Student: The target is the AefR-like transcriptional repressor from Chelatococcus asaccharovorans: MFLQRAVIGVVPRFPAIGAAIFESGPRALTERLAKLLAEAHEAGRLRVANPALAAVQFLSIVRGDLDIRGLLLPATPPRRAEIDAQIEAAIELFLHFYGPSEP

The starting binder is a nanobody: QVQLVESGGGSVQAGGSLRLSCAASGTTSSLFAMGWFRQAPGKEREGVAALILVFEYPYYADSVKGRFTVSLDNAKNTVYLQMNSLKPEDTALYYCAAVDGYIRGPLDPSKYRYWGQGTQVTVSA

Co-folded model of the target and the binder:
Amino acid sequence: MFLQRAVIGVVPRFPAIGAAIFESGPRALTERLAKLLAEAHEAGRLRVANPALAAVQFLSIVRGDLDIRGLLLPATPPRRAEIDAQIEAAIELFLHFYGPSEP
Amino acid sequence: QVQLVESGGGSVQAGGSLRLSCAASGTTSSLFAMGWFRQAPGKEREGVAALILVFEYPYYADSVKGRFTVSLDNAKNTVYLQMNSLKPEDTALYYCAAVDGYIRGPLDPSKYRYWGQGTQVTVSA
């Protein structure tokens, strides 16, 4: 439940991911993200030796503890600002490792 | 080996809107980020908005959040800056910039390698 809301918060910032969610549902999200990462690797925008693994890693750091919090604290959903901050941190962490070499 | 050409600058009254365009050409396939920077007379160049291209992930200066939107047309290698609710304080020479390697702080102009010539935006009271 809260996982879906966290993913929905990512959709406006990742149009290709948004298309995957609407067309194929949650099961295909990881596969669509892996394809995006592989394409970025081929273009030289990222350095991703294992796109499938990297996609799982990205989604894991975006989720953080939101799944557990949704189960344990259903009356206090995470606020939009908190979700946004978590997404920004996840992107920064991911790009620090998988980004291209420094210029 | 990357050339950037800005367009869309001009004069507008406060509260108005403008859309800047930055067309990139050359070896653009490995660009990591593109951004918009501005310099007003007597002030240092400052970051306005930027995109991490692979995710189209935007960053905004606090002074423009909610008013400006940065976006990418990937087919045309063009980044746009939609500027709404313009204020006289937004008057500046606006530059497009790009970089082909990983950077932290995408609003930091010292991190960018390729620069356009700039387009003037003037907002009258």

Tutor: None of these binders has been made or tested; structures and binding effects alike are predictions.

Student: Numbering each chain sequentially, what are tyrosine in place of the binder's Phe55 and phenylalanine in place of its Tyr102 likely to do to binding?

Tutor: Likely diminish it greatly, and no reliable pose emerges. In the starting design, Phe55 in CDR2 rests against the target's Phe14, Leu37, Phe94 and Leu95, while Tyr102 in CDR3 lies along its Leu95, His96, Pro100 and Glu102. A hydroxyl may be unwelcome in Phe55's greasy surroundings, but either mutation could be responsible.

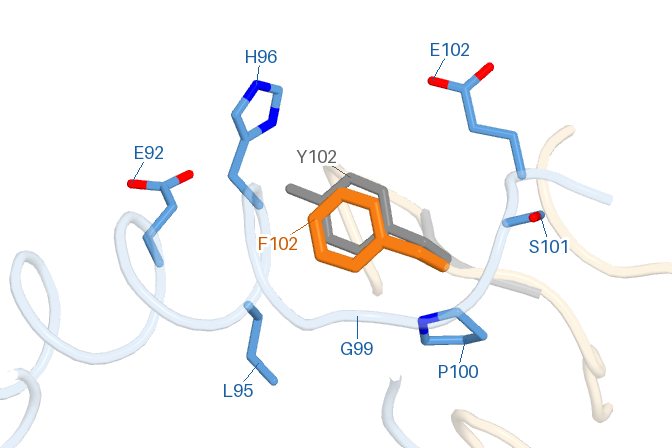
Phenylalanine in place of Tyr102, overlaid on the earlier pose near the target's Leu95, His96 and Pro100, with the old side chain gray, the new orange and target residues blue. These views use one predicted model apiece and draw its polar contacts as dashes; the text goes by what most predictions agree on, which may be fewer bonds.

Student: Tell me whether leucine in place of Phe55, with aspartate in place of Tyr102, affects binding.

Tutor: It seems to: predicted binding weakens sharply, again without a trustworthy pose. Leucine is hydrophobic but lacks the broad ring, and aspartate brings charge where tyrosine covered the target's Leu95. Both could cost packing.

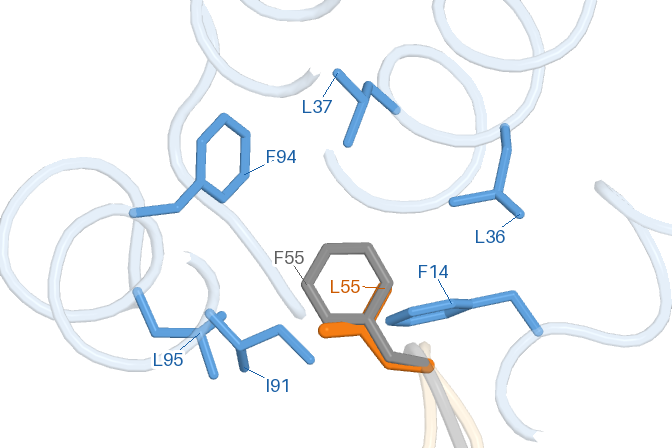
Leucine in place of Phe55, overlaid on the earlier pose near the target's Phe14, Leu37 and Phe94.

Student: Would you be able to tell me whether serine in place of Thr28, threonine in place of Ser30 and tyrosine in place of Gly101 damage the interface?

Tutor: No, binding likely holds about level. The binder's Tyr101 lies against the target's Ser101, Glu102 and Pro103, where glycine offered little, and the two CDR1 positions remain marginal. However, the binder's Leu31 loses its backbone hydrogen bond to the target's Arg45, so gains and losses may cancel. We keep the starting design.

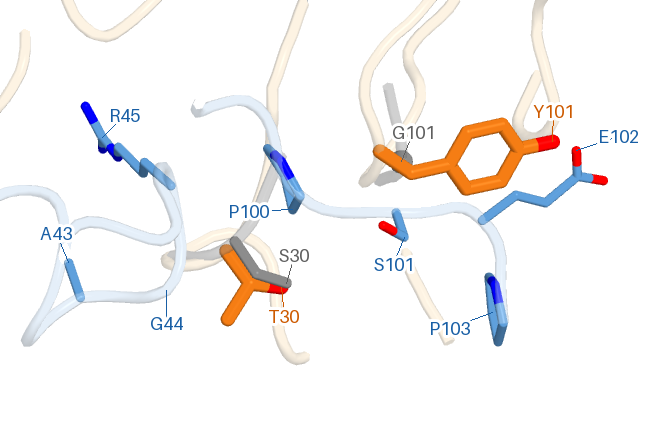
Tyrosine in place of Gly101 and threonine in place of Ser30, with the target's Ala43 to Arg45 and Pro100 to Pro103.

Student: With glycine in place of Phe55 and arginine in place of Ile103, could you say whether the binder attaches better than before?

Tutor: No, it is predicted to attach far less well, with no dependable pose. Glycine strips the entire side chain from the hydrophobic patch, and arginine puts a charge where isoleucine met the target's Pro103. Their effects can't be separated.

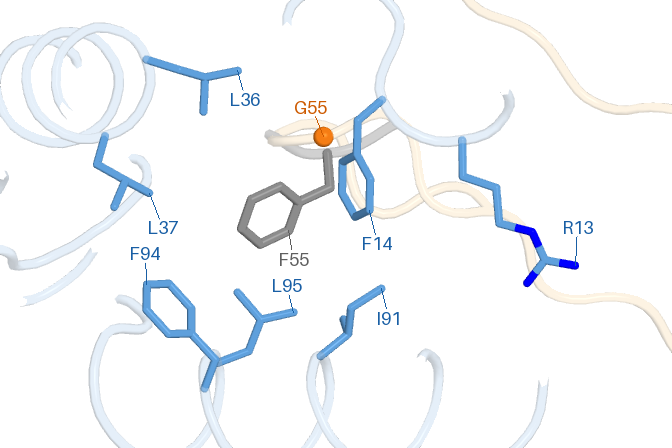
Glycine in place of Phe55, overlaid on the earlier pose near the target's Phe14, Leu37 and Phe94.

Student: What's your best estimate: do serine in place of Thr28, threonine in place of Ser30 and proline in place of Val54 strengthen, weaken or preserve binding?

Tutor: They weaken it greatly, by this estimate, and the pose becomes uncertain. The first two were tolerated alongside Tyr101, so suspicion falls on proline. Val54 sits against the target's Leu46, and restricting the backbone there might disturb the binder's neighboring Phe55.

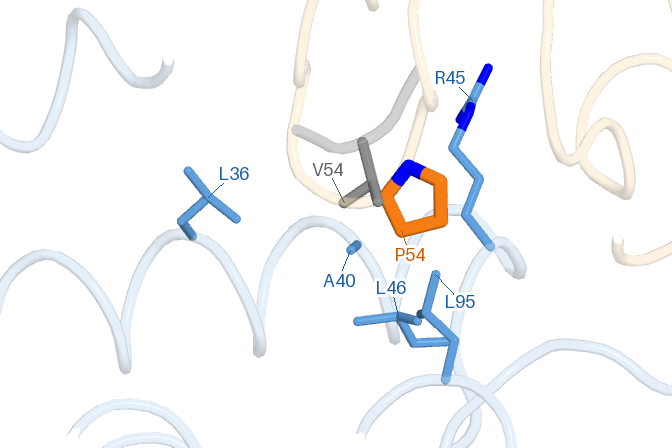
Proline in place of Val54, near the target's Arg45 and Leu46.

Student: What are leucine in place of Ser30 and aspartate in place of Phe55 likely to do?

Tutor: Likely diminish binding severely, leaving no credible pose. Ser30 only grazes the target, whereas Phe55 sits among its hydrophobic side chains. Burying a carboxylate there is costly, making aspartate the likelier cause.

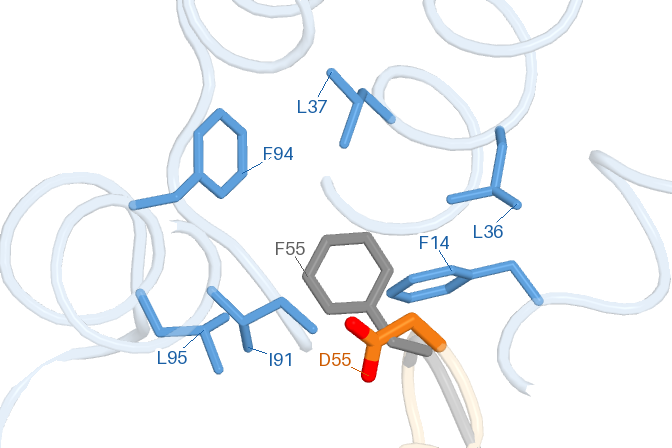
Aspartate in place of Phe55, overlaid on the earlier pose near the target's Phe14, Phe94 and Leu95.

Student: Tell me whether threonine in place of Ser30, isoleucine in place of Phe32 and tyrosine in place of Gly101 affect binding.

Tutor: They seem to: predicted binding improves greatly. This is now the best design so far, and all three carry forward. Thr30 settles against the target's Gly44, and Tyr101 covers its Ser101 to Pro103. Ile32 keeps phenylalanine's contact with the target's Pro100 but trades Leu95 for Arg45. The binder's Ser29 also gains a hydrogen bond to the backbone of the target's Ala43.

Thr30 and Tyr101 brought no net gain when accompanied by Ser28, so Ile32, or retaining Thr28, probably matters. The smaller, branched side chain may let CDR1 sit closer.

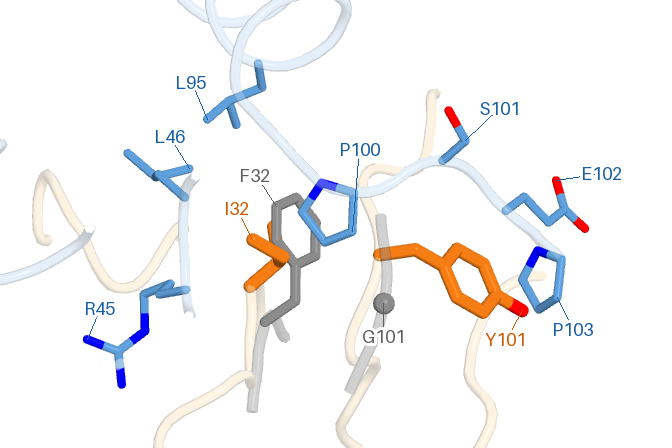
Isoleucine in place of Phe32 and tyrosine in place of Gly101, with the target's Arg45, Leu95 and Pro100 to Pro103.

Student: Would proline in place of Val54 and arginine in place of Asp100 damage that interface?

Tutor: Yes, binding likely suffers. Proline still reaches the target's Leu46 and adds Arg45, while arginine, like aspartate, only brushes its Pro100. The losses lie elsewhere: the binder's Ile32 leaves the target's Arg45 and Pro100, and its Tyr102 loses a backbone hydrogen bond to that Pro100. The loops may have shifted.

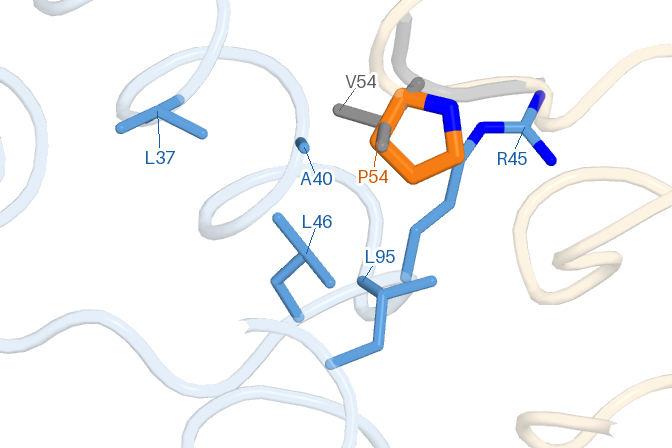
Proline in place of Val54, with the target's Ala40, Arg45 and Leu46.

Student: Does the binder attach better with tyrosine in place of Leu53, asparagine in place of Tyr59 and tryptophan in place of Tyr102?

Tutor: No, far less well, according to the prediction. Tyr53 gains packing against the target's Arg45, and Trp102 adds its Ile91 and His96. But Asn59 scarcely reaches the target's Glu88, which tyrosine lay against, and the binder's Tyr57 loses its hydrogen bond to that glutamate. Extra bulk may not compensate for loosening this edge.

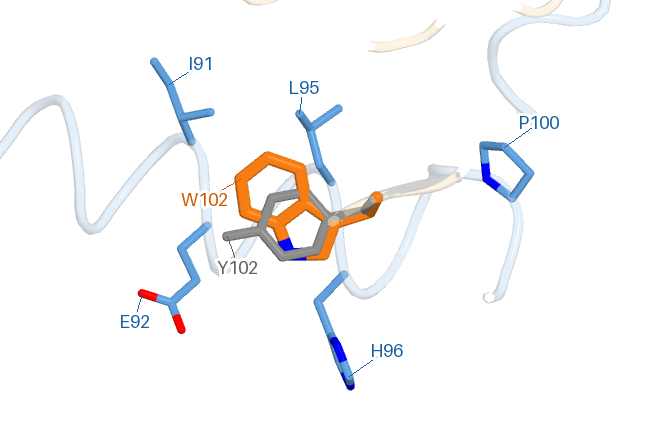
Tryptophan in place of Tyr102, with the target's Ile91, Glu92, Leu95 and His96.

Student: By your best estimate, do phenylalanine in place of Leu31 and leucine in place of Tyr102 strengthen, weaken or preserve binding?

Tutor: They strengthen it, by this estimate, and both join the best design so far. Phe31 keeps the backbone hydrogen bond to the target's Arg45. Leu102 only skims the target's Leu95, giving up tyrosine's packing there and on Glu92, plus the backbone bond to Pro100. Meanwhile, the binder's Ile32 and Ile103 gain contact with Leu95, and its Phe55 reaches the target's Leu33. Perhaps the smaller residue lets others close in, though neither mutation is tested alone.

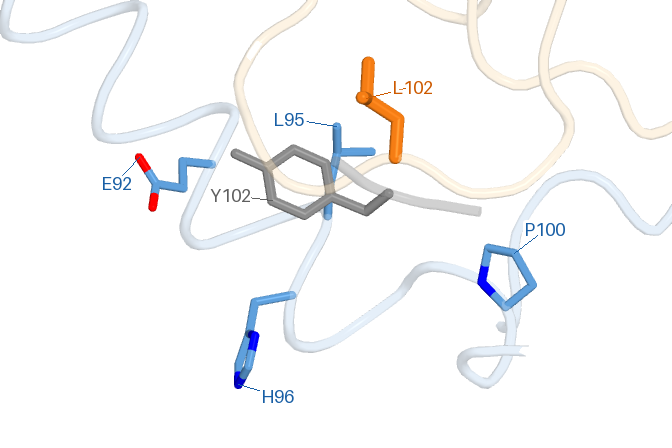
Leucine in place of Tyr102, with the target's Glu92, Leu95, His96 and Pro100.

Student: What are aspartate in place of Glu56 and threonine in place of Tyr57 likely to do?

Tutor: Likely diminish binding greatly. Position 56 has no lasting target contact either way. Tyr57, however, lies across the target's Ile87, Glu88 and Ile91 and hydrogen-bonds to Glu88, whereas threonine retains only Ile91. Its hydroxyl presumably sits on too short a side chain to substitute.

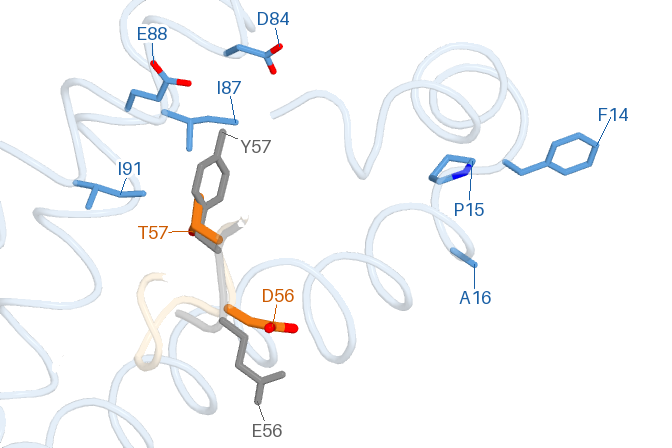
Threonine in place of Tyr57 and aspartate in place of Glu56, with the target's Ile87, Glu88 and Ile91.

Student: Tell me whether glutamine in place of Val54 and tyrosine in place of Asp100 affect binding.

Tutor: They seem to: modelled binding weakens substantially. Glutamine still meets the target's Leu46 and tyrosine hardly touches its Pro100, so the local contacts explain little. CDR1 does loosen, with the binder's Ser29 and Phe31 losing hydrogen bonds to the target's Ala43 and Arg45, respectively.

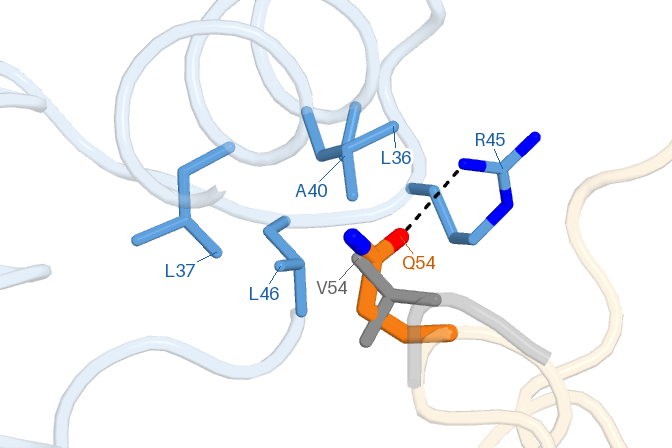
Glutamine in place of Val54, with the target's Ala40, Arg45 and Leu46.

Student: Would arginine in place of Tyr59 and threonine in place of Tyr101 damage the interface?

Tutor: Yes, binding likely suffers badly. Arg59 keeps the contact with the target's Glu88 and adds a salt bridge, but Thr101 gives up nearly all of tyrosine's coverage of the target's Pro100 to Pro103. The binder's Ile32 and Ile52 lose contacts too. An exposed charge pair may be poor compensation for that much packing.

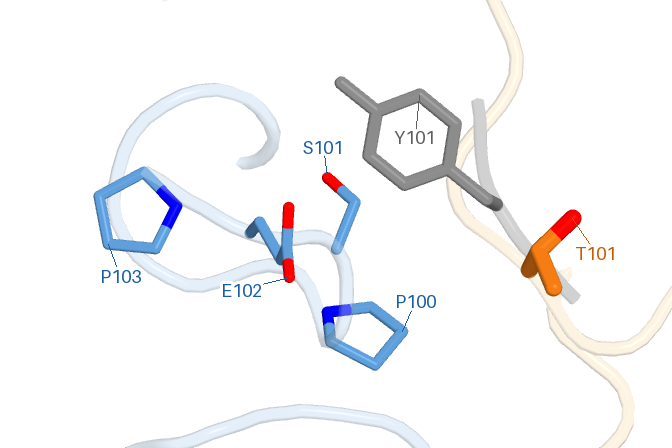
Threonine in place of Tyr101, beside the target's Pro100 to Pro103.

Student: Does the binder attach better with isoleucine in place of Phe55 and glycine in place of Glu56?

Tutor: No, it is expected to attach much less well, and no convincing pose appears. In the best design so far, Phe55 nestles among the target's Leu33, Phe58, Ile91 and Phe94. Isoleucine may fill that space poorly, and glycine could make the loop too flexible.

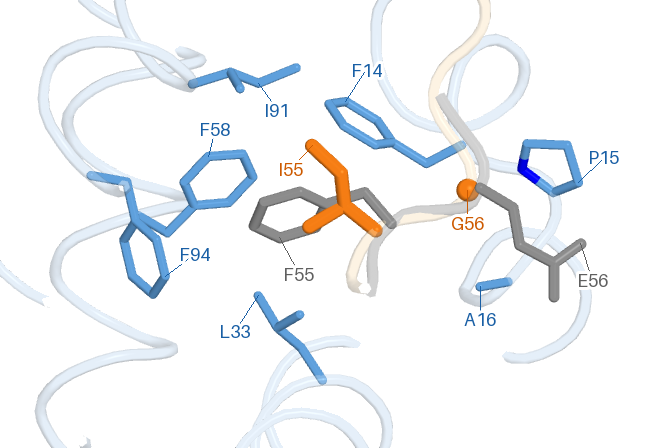
Isoleucine in place of Phe55 and glycine in place of Glu56, overlaid on the earlier pose near the target's Leu33, Phe58, Ile91 and Phe94.

Student: What's your estimate for tyrosine in place of Ser29 and arginine in place of Ile32: stronger, weaker or preserved binding?

Tutor: Much weaker, by this estimate. Tyr29 loses serine's hydrogen bonds to the target's Ala43 and Arg45, and Arg32 keeps Leu95 but loses Arg45 and Pro100. The binder's Thr30 and Phe31 lose their holds as well. Bulk, or a positive charge near the target's Arg45, could be pushing CDR1 away.

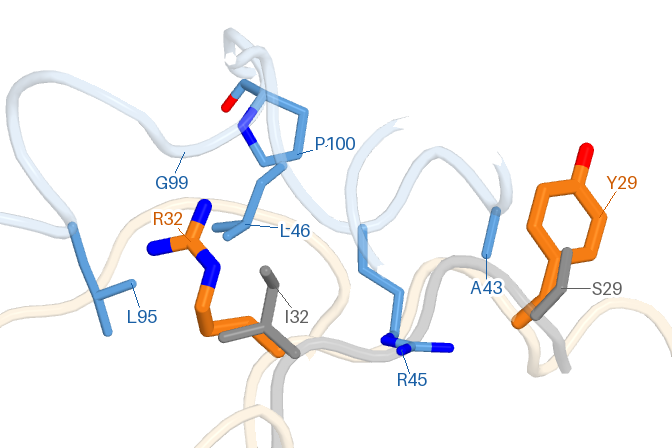
Arginine in place of Ile32 and tyrosine in place of Ser29, with the target's Ala43, Arg45, Leu95 and Pro100.

Student: What are arginine in place of Ile52 and methionine in place of Ile103 likely to do?

Tutor: Likely diminish binding greatly. Ile52 fits against the target's Ile91 and Leu95, which arginine merely brushes, and it forms no salt bridge with nearby Glu92. Methionine loses Ile103's contacts with the target's Leu95 and His96. Compact, branched side chains seem better suited to this helix face.

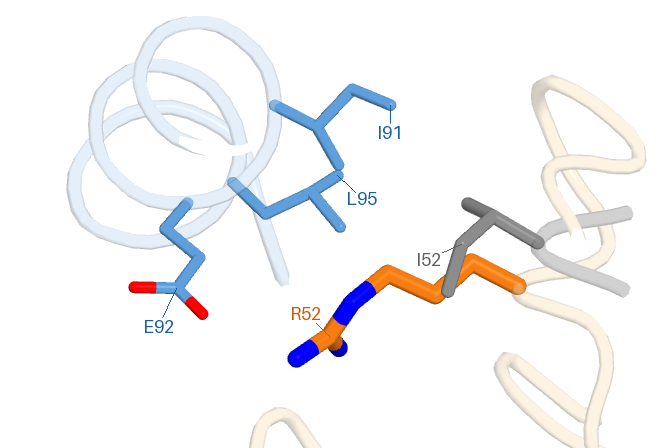
Arginine in place of Ile52, with the target's Ile91, Glu92 and Leu95.

Student: Which design is best overall?

Tutor: The one carrying Thr30, Phe31, Ile32, Tyr101 and Leu102. It is predicted to bind far better than the start, with moderate confidence in its interface: QVQLVESGGGSVQAGGSLRLSCAASGTTSTFIAMGWFRQAPGKEREGVAALILVFEYPYYADSVKGRFTVSLDNAKNTVYLQMNSLKPEDTALYYCAAVDYLIRGPLDPSKYRYWGQGTQVTVSA

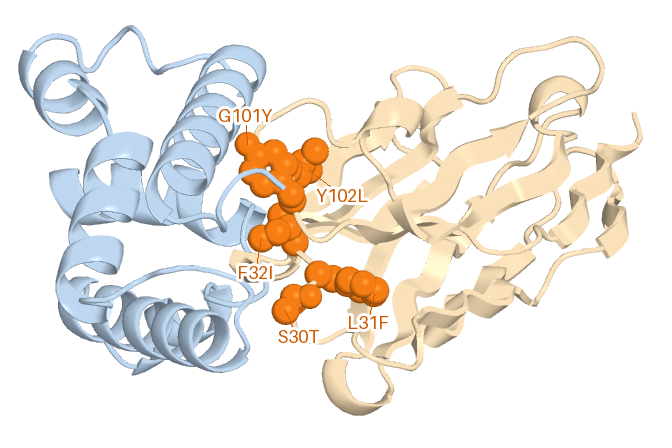
The final complex, with the target pale blue, the binder pale orange and side chains that differ from the start as orange spheres.

Student: What does this target want from a binder?

Tutor: The predictions favor a hydrophobic center: the binder's Phe55 among the target's Leu33, Phe58, Ile91 and Phe94, its Val54 against Leu46, and its isoleucines at 32, 52 and 103 around Leu95.

At the edges, they favor a small serine at binder position 29, with CDR1 hydrogen-bonded to the target's Ala43 and Arg45. Binder tyrosines at 57 and 59 meet the target's Glu88, another at 101 covers its Pro100 to Pro103, and the binder's Arg104 pairs with its Glu92. Binder position 102 needs no ring, at least alongside Phe31.

They disfavor replacing Phe55, putting proline or glutamine at 54, bringing charge into the hydrophobic center, and shortening those tyrosines. Since the mutations always come in groups, each single-position preference remains an inference.